# Side-chain changes in an antibody Fv directed at CutA

The site on the divalent-cation tolerance protein CutA, from unclassified Candidatus Omnitrophota, posed a mixed chemical problem. Its helices presented greasy side chains among lysines, while its strands and loops interleaved aromatic rings with charges of both signs. A binder had to cover the nonpolar surface without stranding polar groups. All structures and binding effects described here were computed, and would need experiments to confirm them.

Target sequence: MRFVCVFTTAPQLTFARKLAGLLIEKKLAACVTLIPSVESHYFWKGKKEKSREVQLIIKTTQKQFKKIERFFKKNHPYEVPELIGLPVLSASKNYSSWILSVLSDD

Starting Fv: VH: EVKLVESGGGLVQPGGSLRLSCATSGFNINFYGFAWVRQPPGKALEWLAFIMGGADIVTTDYSASVKGRFTISRDNSQSILYLQMNTLRAEDSATYYCARKVVRPNYFDYWGQGTLVTVSA VL: QVLMTQTPLSLPVSLGDQASISCRSSQSLQDLNGFNDLEWYLQKPGQSPKLLIYKVSNRASGVPDRFSGSGSGTDFTLKISRVEAEDLGVYYCFQTTEPESTFGGGTKLEIK

Predicted starting complex, target first:
């Protein structure tokens, strides 16, 4: 089983909390960690921009990545949201078992 | 081309209700926020309500002047925003605009032409 | 609710003059990252508002460089270095601090 950390951002903490809650409820993630105040630097329409955002770190499995992508297409307020999956090299035995148990449909 | 077109304005008696519509075209409304802003004749702009999100996640905010009386909503399948206005008063008489918000980097980039609401006996 | 006070309410100018419009908030607009979410809009007669400036000093696409914004905290200024006829109308400052956003009362820029 391949575990991934999925990275995305949200514009506001109230939205990020709703997004995290729904990802958990739909069993798309085992855990979602929020970093409430990050600063993103980027280009937008040819102009250099920076914005305050909320960083979400989504702990899940590789199987869930495509489901998260489809969910964001309907729900994420950015036209081009950050959606990056990083493979988990190592996870502790108990944490791995816990992830698998909470993402199981029983 | 991006368009926002307000409709549903008109003459209404005090205490009445009215639903405004903002028909959108040329973009996917899931990727933007939207506000309703009003302007009484000859007076300043007043922000009323904001909505952001998609099919399953929605956040809304309201000004104190309309909270509890007005409800902002959206119909993603029709690409329409609504403002349900209840318990209307004479001071609600204004031109009502809908405006599209680019949520990041955070500003209103397109506005409709407005629709006039007159609350009069 | 954050109150936004604009001065002056009316600003008569001659074409080519410099114009300066003040906007003051009842509380600081500065967030934890040092951002001030303060915007300026221009409404020309018979038209909908249009964005001029966002995040205090960033000009929107197509806005001439004679427009500049400055300020932080509670005090903000919009300057027009050389007023042109197309600049006439009502200027509004706007704050978007959660949960309730507010416009200033407006400043009418008009010919003497």
């Amino acid at each position: 089983m391949r575990f991934v950390c999925v990275f995305t951002t949200a514009p506001q903490l109230t939205f990020a909390r709703k997004l995290a809650g729904l990802l958990i409820e739909k069993k798309l993630a085992a855990c979602v960690t929020l970093i409430p105040s990050v600063e993103s630097h980027y280009f937008w329409k040819g102009k250099k921009e920076k914005s305050r955002e909320v960083q979400l770190i989504i702990k899940t499995t590789q199987k869930q990545f495509k489901k998260i992508e489809r969910f964001f297409k309907k729900n994420h307020p950015y036209e081009v949201p950050e959606l990056i999956g990083l493979p988990v090299l190592s996870a502790s035995k108990n944490y791995s078992s816990w992830i698998l148990s909470v993402l199981s449909d029983d | 081309e991006v368009k926002l077109v307000e409709s549903g304005g008109g003459l209404v008696q005090p205490g009445g209700s009215l639903r405004l519509s903002c028909a959108t075209s040329g973009f996917n409304i899931n990727f933007y926020g939207f506000a309703w802003v009003r302007q009484p004749p000859g007076k300043a702009l007043e922000w009323l309500a904001f909505i952001m999100g998609g099919a399953d996640i929605v956040t809304t905010d309201y000004s104190a002047s309309v909270k509890g009386r007005f409800t902002i909503s959206r119909d993603n399948s029709q690409s329409i925003l609504y403002l349900q206005m209840n318990t209307l008063r004479a001071e609600d008489s204004a031109t009502y605009y809908c405006a599209r918000k680019v949520v990041r980097p955070n500003y209103f980039d397109y506005w409709g032409q407005g629709t006039l609401v007159t609350v009069s006996a | 609710q954050v109150l936004m006070t604009q001065t002056p309410l009316s600003l008569p100018v001659s074409l080519g003059d410099q114009a300066s419009i003040s906007c003051r908030s009842s509380q600081s607009l500065q967030d934890l990252n040092g951002f001030n979410d303060l915007e300026w809009y221009l409404q020309k007669p018979g038209q909908s508002p249009k964005l001029l400036i966002y995040k205090v000093s960033n000009r929107a696409s197509g806005v001439p460089d004679r427009f500049s914004g400055s300020g932080s905290g509670t005090d903000f200024t919009l300057k027009i270095s050389r007023v042109e006829a197309e600049d006439l109308g009502v200027y509004y400052c706007f704050q978007t601090t959660e949960p309730e956003s507010t416009f200033g009362g407006g400043t009418k820029l008009e010919i003497k």

Binder residues are marked HC (heavy chain) or LC (light chain), and unmarked residues belong to the target. Numbering is sequential along each chain. Each variant was built on and compared with the baseline, the best design up to that point.

## HC R104E/Y107D

HC R104E/Y107D was predicted to impair binding severely. In CDR-H3, HC R104 had formed a salt bridge with E53 and lain against Y42, S51 and Y78. Glutamate touched Y78 and hydrogen-bonded to Y42, but lost the bridge and probably repelled E53. Neither residue at HC 107 made a steady contact, although that change may also have contributed.

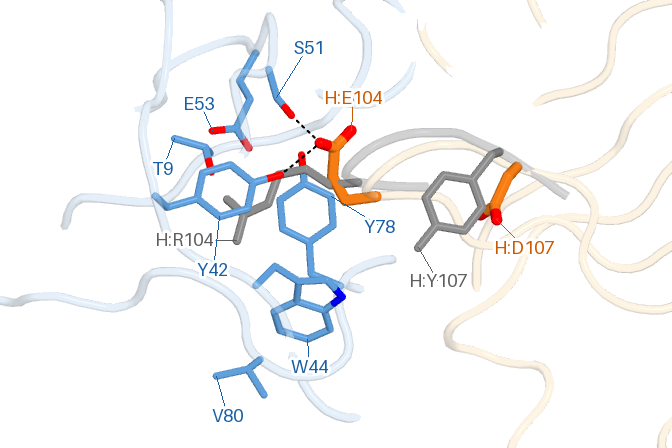
HC R104E/Y107D near Y42, E53 and Y78, with old side chains gray, new ones orange and target residues blue. Here and below, any dashes link polar atoms that lie close in one sampled model; only those that persist from model to model count as bonds in the text.

## HC N30I/A55W and LC N33Q

HC N30I/A55W with LC N33Q left the ranking essentially unchanged. Both new HC side chains rested against K74, and HC 55 kept its backbone hydrogen bonds to K74 and N75. LC Q33 bonded to the backbone of S37, the residue its predecessor had engaged. The added bulk was accommodated without net benefit.

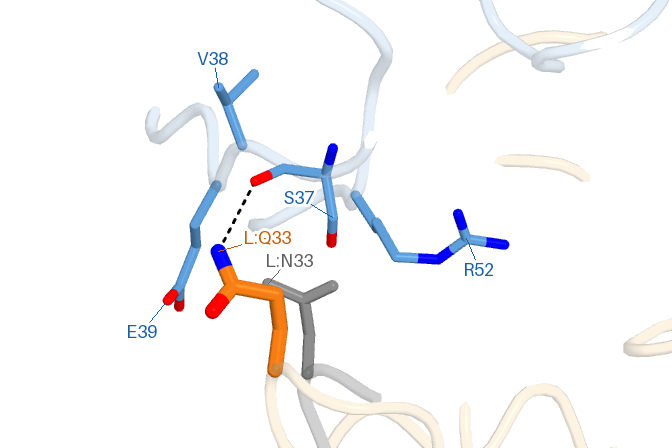
LC N33Q beside S37, E39 and R52.

## HC G54F and LC D31S

The variant carrying HC G54F and LC D31S underperformed in silico. Phenylalanine reached K74, which glycine had only grazed, but neighboring HC A55 lost its backbone bonds to K74 and N75. In CDR-L1, serine reduced the salt bridge with R52 to a hydrogen bond. Either a disturbed CDR-H2 or the missing charge could have been responsible.

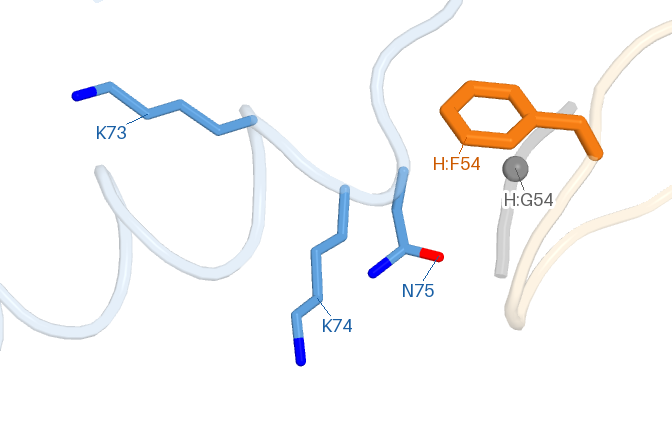
HC G54F beside K73, K74 and N75.

## HC D56T/I57Y

HC D56T/I57Y ranked far lower. HC I57 had nestled among the helical residues F15, K18, L19, L22, F71 and N75, whereas tyrosine reached only L22. Threonine kept a hydrogen bond to N75 but lost the aspartate's backbone bond and its contact with F71. The hydrophobic patch apparently suited a branched aliphatic group better than a large ring, though the changes were not separated.

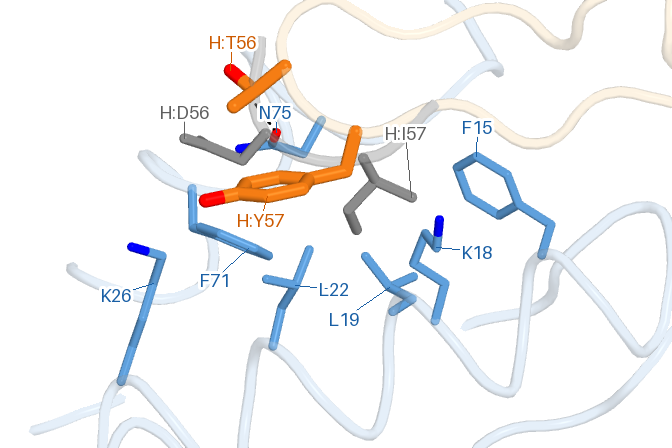
HC D56T/I57Y near F15, L19, L22, F71 and N75.

## HC A55V/T59I

HC A55V/T59I was predicted to improve binding and became the baseline. Valine preserved the backbone bonds to K74 and N75. Isoleucine retained the threonine's contacts with F15 and K18 and extended to T14. Fuller nonpolar coverage of this helix was a plausible cause, but neither change was tested alone.

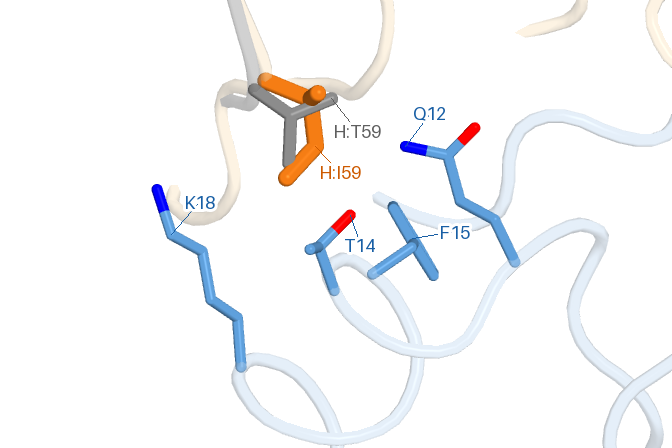
HC T59I against T14, F15 and K18.

## HC G53N and LC Y54N

Combining HC G53N with LC Y54N was expected to reduce affinity. The framework residue LC Y54 had both leaned on E49 and hydrogen-bonded to it, while the shorter asparagine scarcely reached it. HC N53 found no steady partner where glycine had brushed F15 and N75, and HC I57 lost F71. New contacts elsewhere, including a bond from HC Y107 to W44, evidently did not compensate.

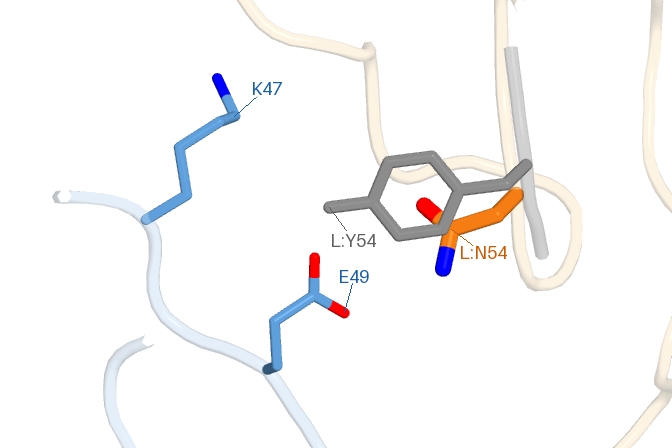
LC Y54N near K47 and E49.

## LC F35Y

LC F35Y ranked lower. Tyrosine kept the phenylalanine's contacts with the strand residues E39, K50 and S51, reached R52, and added hydrogen bonds to E39 and the S51 backbone. Meanwhile, HC V103 lost Y78 and LC N33 lost R52. The new bonds may not have repaid the cost of stripping water from the hydroxyl, but the contacts gave no clear explanation.

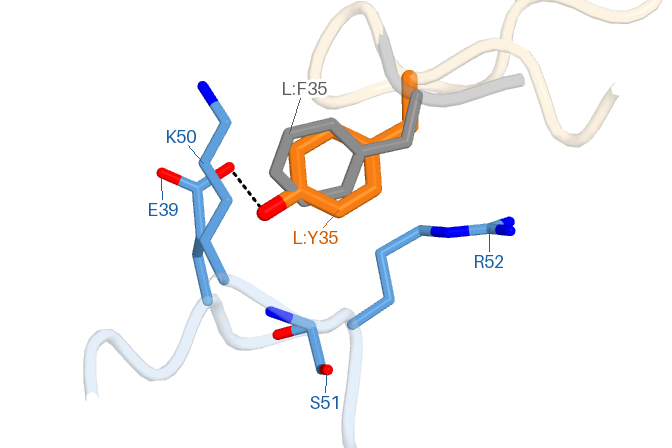
LC F35Y among E39, K50, S51 and R52.

## HC M52L and LC F35Q

In silico, HC M52L with LC F35Q underperformed the baseline. Leucine held F15 and P77 but gave up the methionine's contacts with P11 and Q12. Glutamine exchanged the ring's packing across the strands for a hydrogen bond to E39. Both substitutions tried at LC 35 thus added polarity in lower-ranking variants, suggesting a preference for a nonpolar ring.

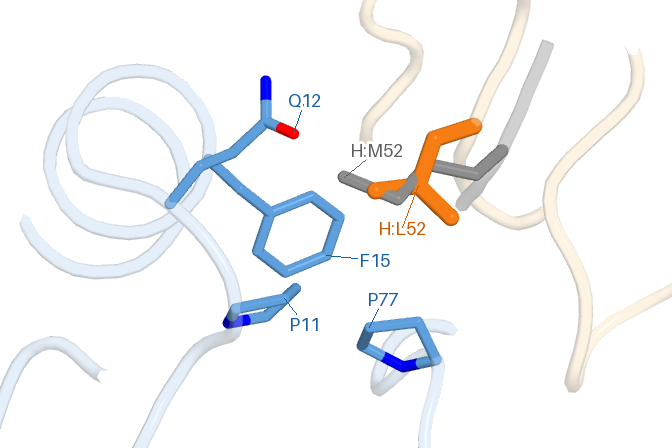
HC M52L near P11, Q12, F15 and P77.

## HC N30Q

HC N30Q had no appreciable effect on predicted binding. Asparagine had only skimmed the target, whereas the longer glutamine bonded to the backbone of K73 and H76 and touched K74 and N75. HC M52 lost P11 and Q12, and LC N33 lost R52, which may have canceled the gain.

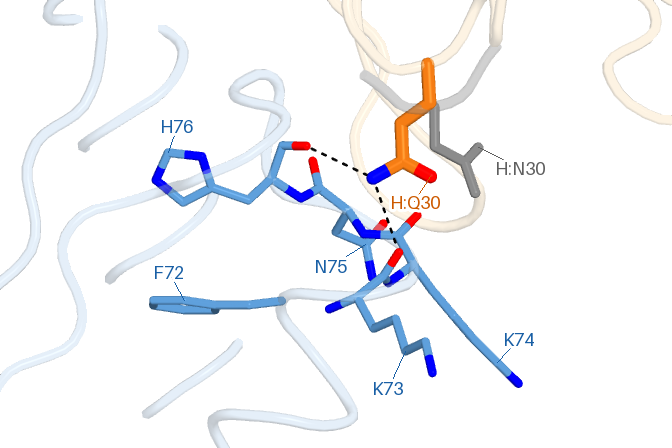
HC N30Q beside K73, K74, N75 and H76.

## HC R104T/P105A and LC N33D

A large drop in affinity was expected for HC R104T/P105A with LC N33D. Threonine touched Y78 and made a backbone bond to S51, but lost Y42 and the E53 salt bridge. Alanine abandoned the proline's contacts with W44 and E49. LC D33 still bonded to S37 but no longer touched R52. Shrinking two adjacent CDR-H3 side chains probably left the strands poorly covered.

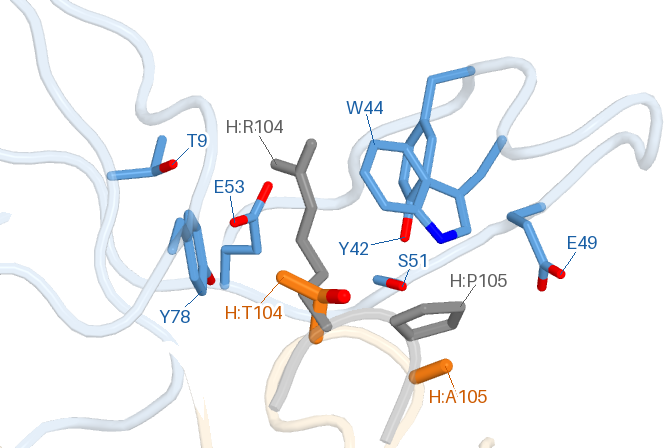
HC R104T/P105A near Y42, W44, E49, E53 and Y78.

## HC M52P/G54D/V103Y

HC M52P/G54D/V103Y ranked far below the baseline. The complex could not be modeled with confidence, so its contacts offered no explanation. Previously, HC M52 had covered P11, Q12, F15 and P77, HC G54 had sat near K74 and N75, and HC V103 had met P11 and Y78. Introducing proline and removing glycine might have distorted CDR-H2, or tyrosine might have crowded the interface.

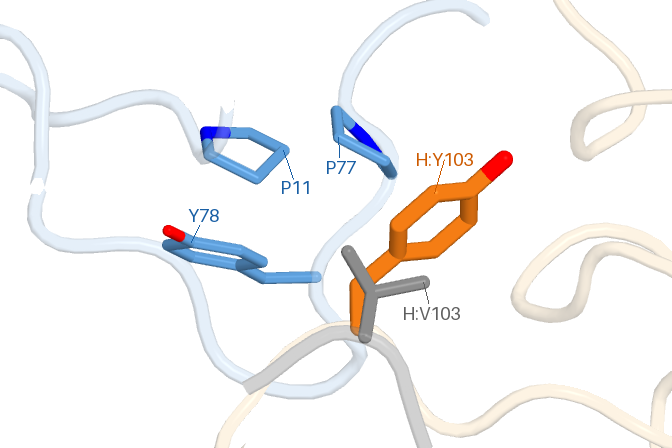
HC V103Y near P11, P77 and Y78.

## HC R104Y

HC R104Y alone was predicted to impair binding. Tyrosine matched the arginine's packing against Y42, S51, E53 and Y78, but offered E53 a neutral hydrogen bond in place of a salt bridge. LC K55 gained bonds to K50 and S51 without rescuing the variant. Together with the glutamate and threonine variants, this pointed to the value of a positive charge here.

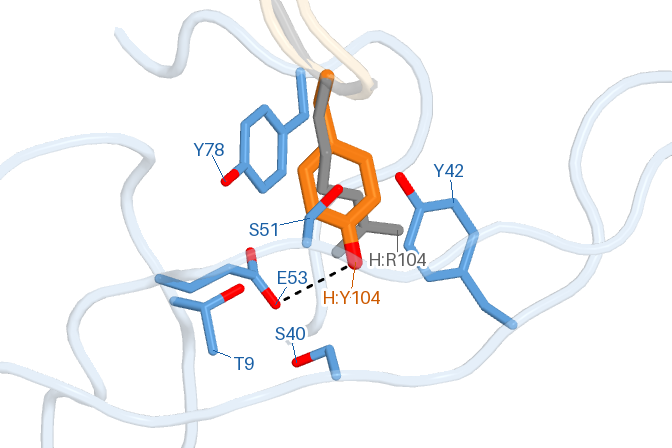
HC R104Y among Y42, S51, E53 and Y78.

## HC R104Y and LC R59K

Pairing HC R104Y with LC R59K also ranked lower than the baseline. Tyrosine again replaced the E53 salt bridge with a hydrogen bond. In CDR-L2, lysine preserved the arginine's bond to K47, as befitted an interaction made through the binder's backbone. The missing salt bridge remained the likeliest cause.

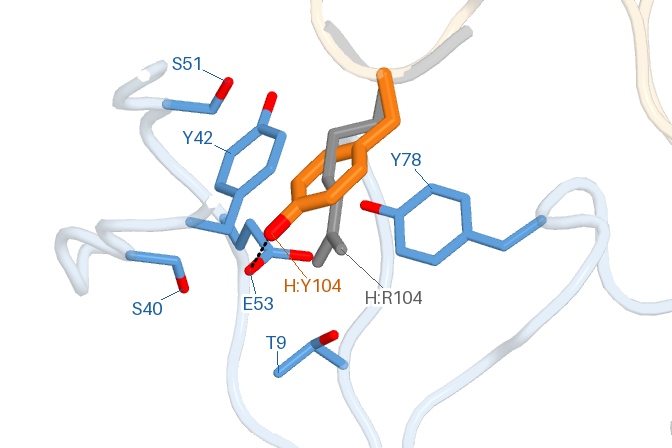
HC R104Y near S40, Y42, E53 and Y78.

## HC F31K/Y32F and LC D37E

HC F31K/Y32F with LC D37E outperformed the baseline in silico and replaced it. In CDR-H1, lysine kept the phenylalanine's contacts with Y78 and E79 and added hydrogen bonds to the backbone of F72, K73 and H76. These residues lay at the end of a helix, where exposed carbonyls generally welcome a positive charge. HC F32 rested on E79 instead of hydrogen-bonding to it, and LC 37 had no steady contact before or after. The lysine was the most plausible contributor, although it was not isolated.

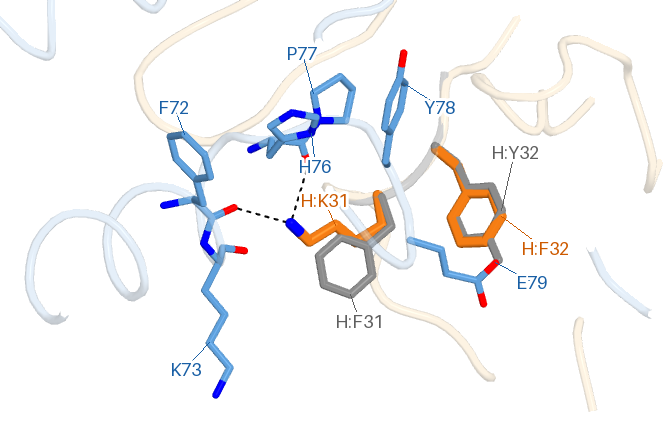
HC F31K/Y32F near F72, K73, H76, Y78 and E79.

## HC P105V

HC P105V was expected to enhance affinity and was carried forward. Valine kept E49 and traded the proline's contact with W44 for Y42. Adjacent HC R104 gained a backbone bond to S51, while LC E98 lost a bond to Q12. Removing the proline ring may have let CDR-H3 settle against the strands, with valine retaining bulk that alanine had lacked.

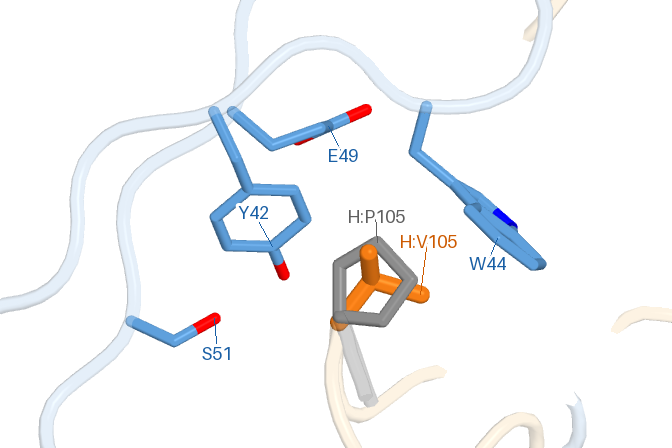
HC P105V among Y42, W44, E49 and S51.

## HC I59T and LC L32S/N33S

HC I59T with LC L32S/N33S ranked level with the baseline, which was retained. Restoring threonine removed the T14 contact but kept F15 and K18. LC 32 lost its marginal contact with R52, and LC 33 switched its hydrogen bond from S37 to R52. Either the isoleucine mattered little here or the LC changes offset its loss.

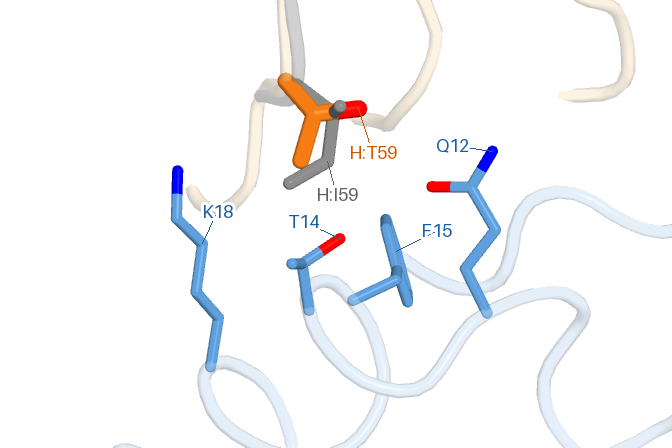
HC I59T beside T14, F15 and K18.

## The final design and the preferences of the site

The best design combined HC F31K/Y32F/A55V/T59I/P105V with LC D37E. It ranked far higher than the starting Fv, and its interface was predicted with confidence.

Final Fv: VH: EVKLVESGGGLVQPGGSLRLSCATSGFNINKFGFAWVRQPPGKALEWLAFIMGGVDIVITDYSASVKGRFTISRDNSQSILYLQMNTLRAEDSATYYCARKVVRVNYFDYWGQGTLVTVSA VL: QVLMTQTPLSLPVSLGDQASISCRSSQSLQDLNGFNELEWYLQKPGQSPKLLIYKVSNRASGVPDRFSGSGSGTDFTLKISRVEAEDLGVYYCFQTTEPESTFGGGTKLEIK

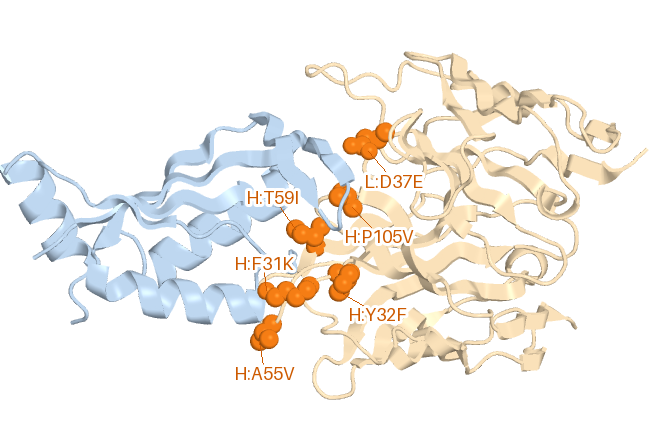
The final complex, with the target pale blue, the binder pale orange and side chains that differ from the start shown as orange spheres.

On the helical side, the predictions favored nonpolar CDR-H2 side chains: methionine at HC 52 over P11 and F15, and isoleucine at HC 57 among F15, L19, L22 and F71. Aspartate at HC 56 and the backbone of HC 55 secured N75 and K74. The best design also had valine at HC 55 and isoleucine at HC 59, though their separate contributions were uncertain.

Elsewhere, the predictions favored well-placed charges, most clearly arginine at HC 104 opposite E53, and more tentatively lysine at HC 31 by the helix end and aspartate at LC 31 opposite R52. The strands were best covered by valine at HC 105, phenylalanine at LC 35 and tyrosine at LC 54.

The computed results argued against removing the charge at HC 104 or adding polarity at LC 35. Combined changes also cautioned against a ring at HC 57 and against replacing the glycines at HC 53 and 54. Extra hydrogen bonds alone did not reliably improve predicted binding.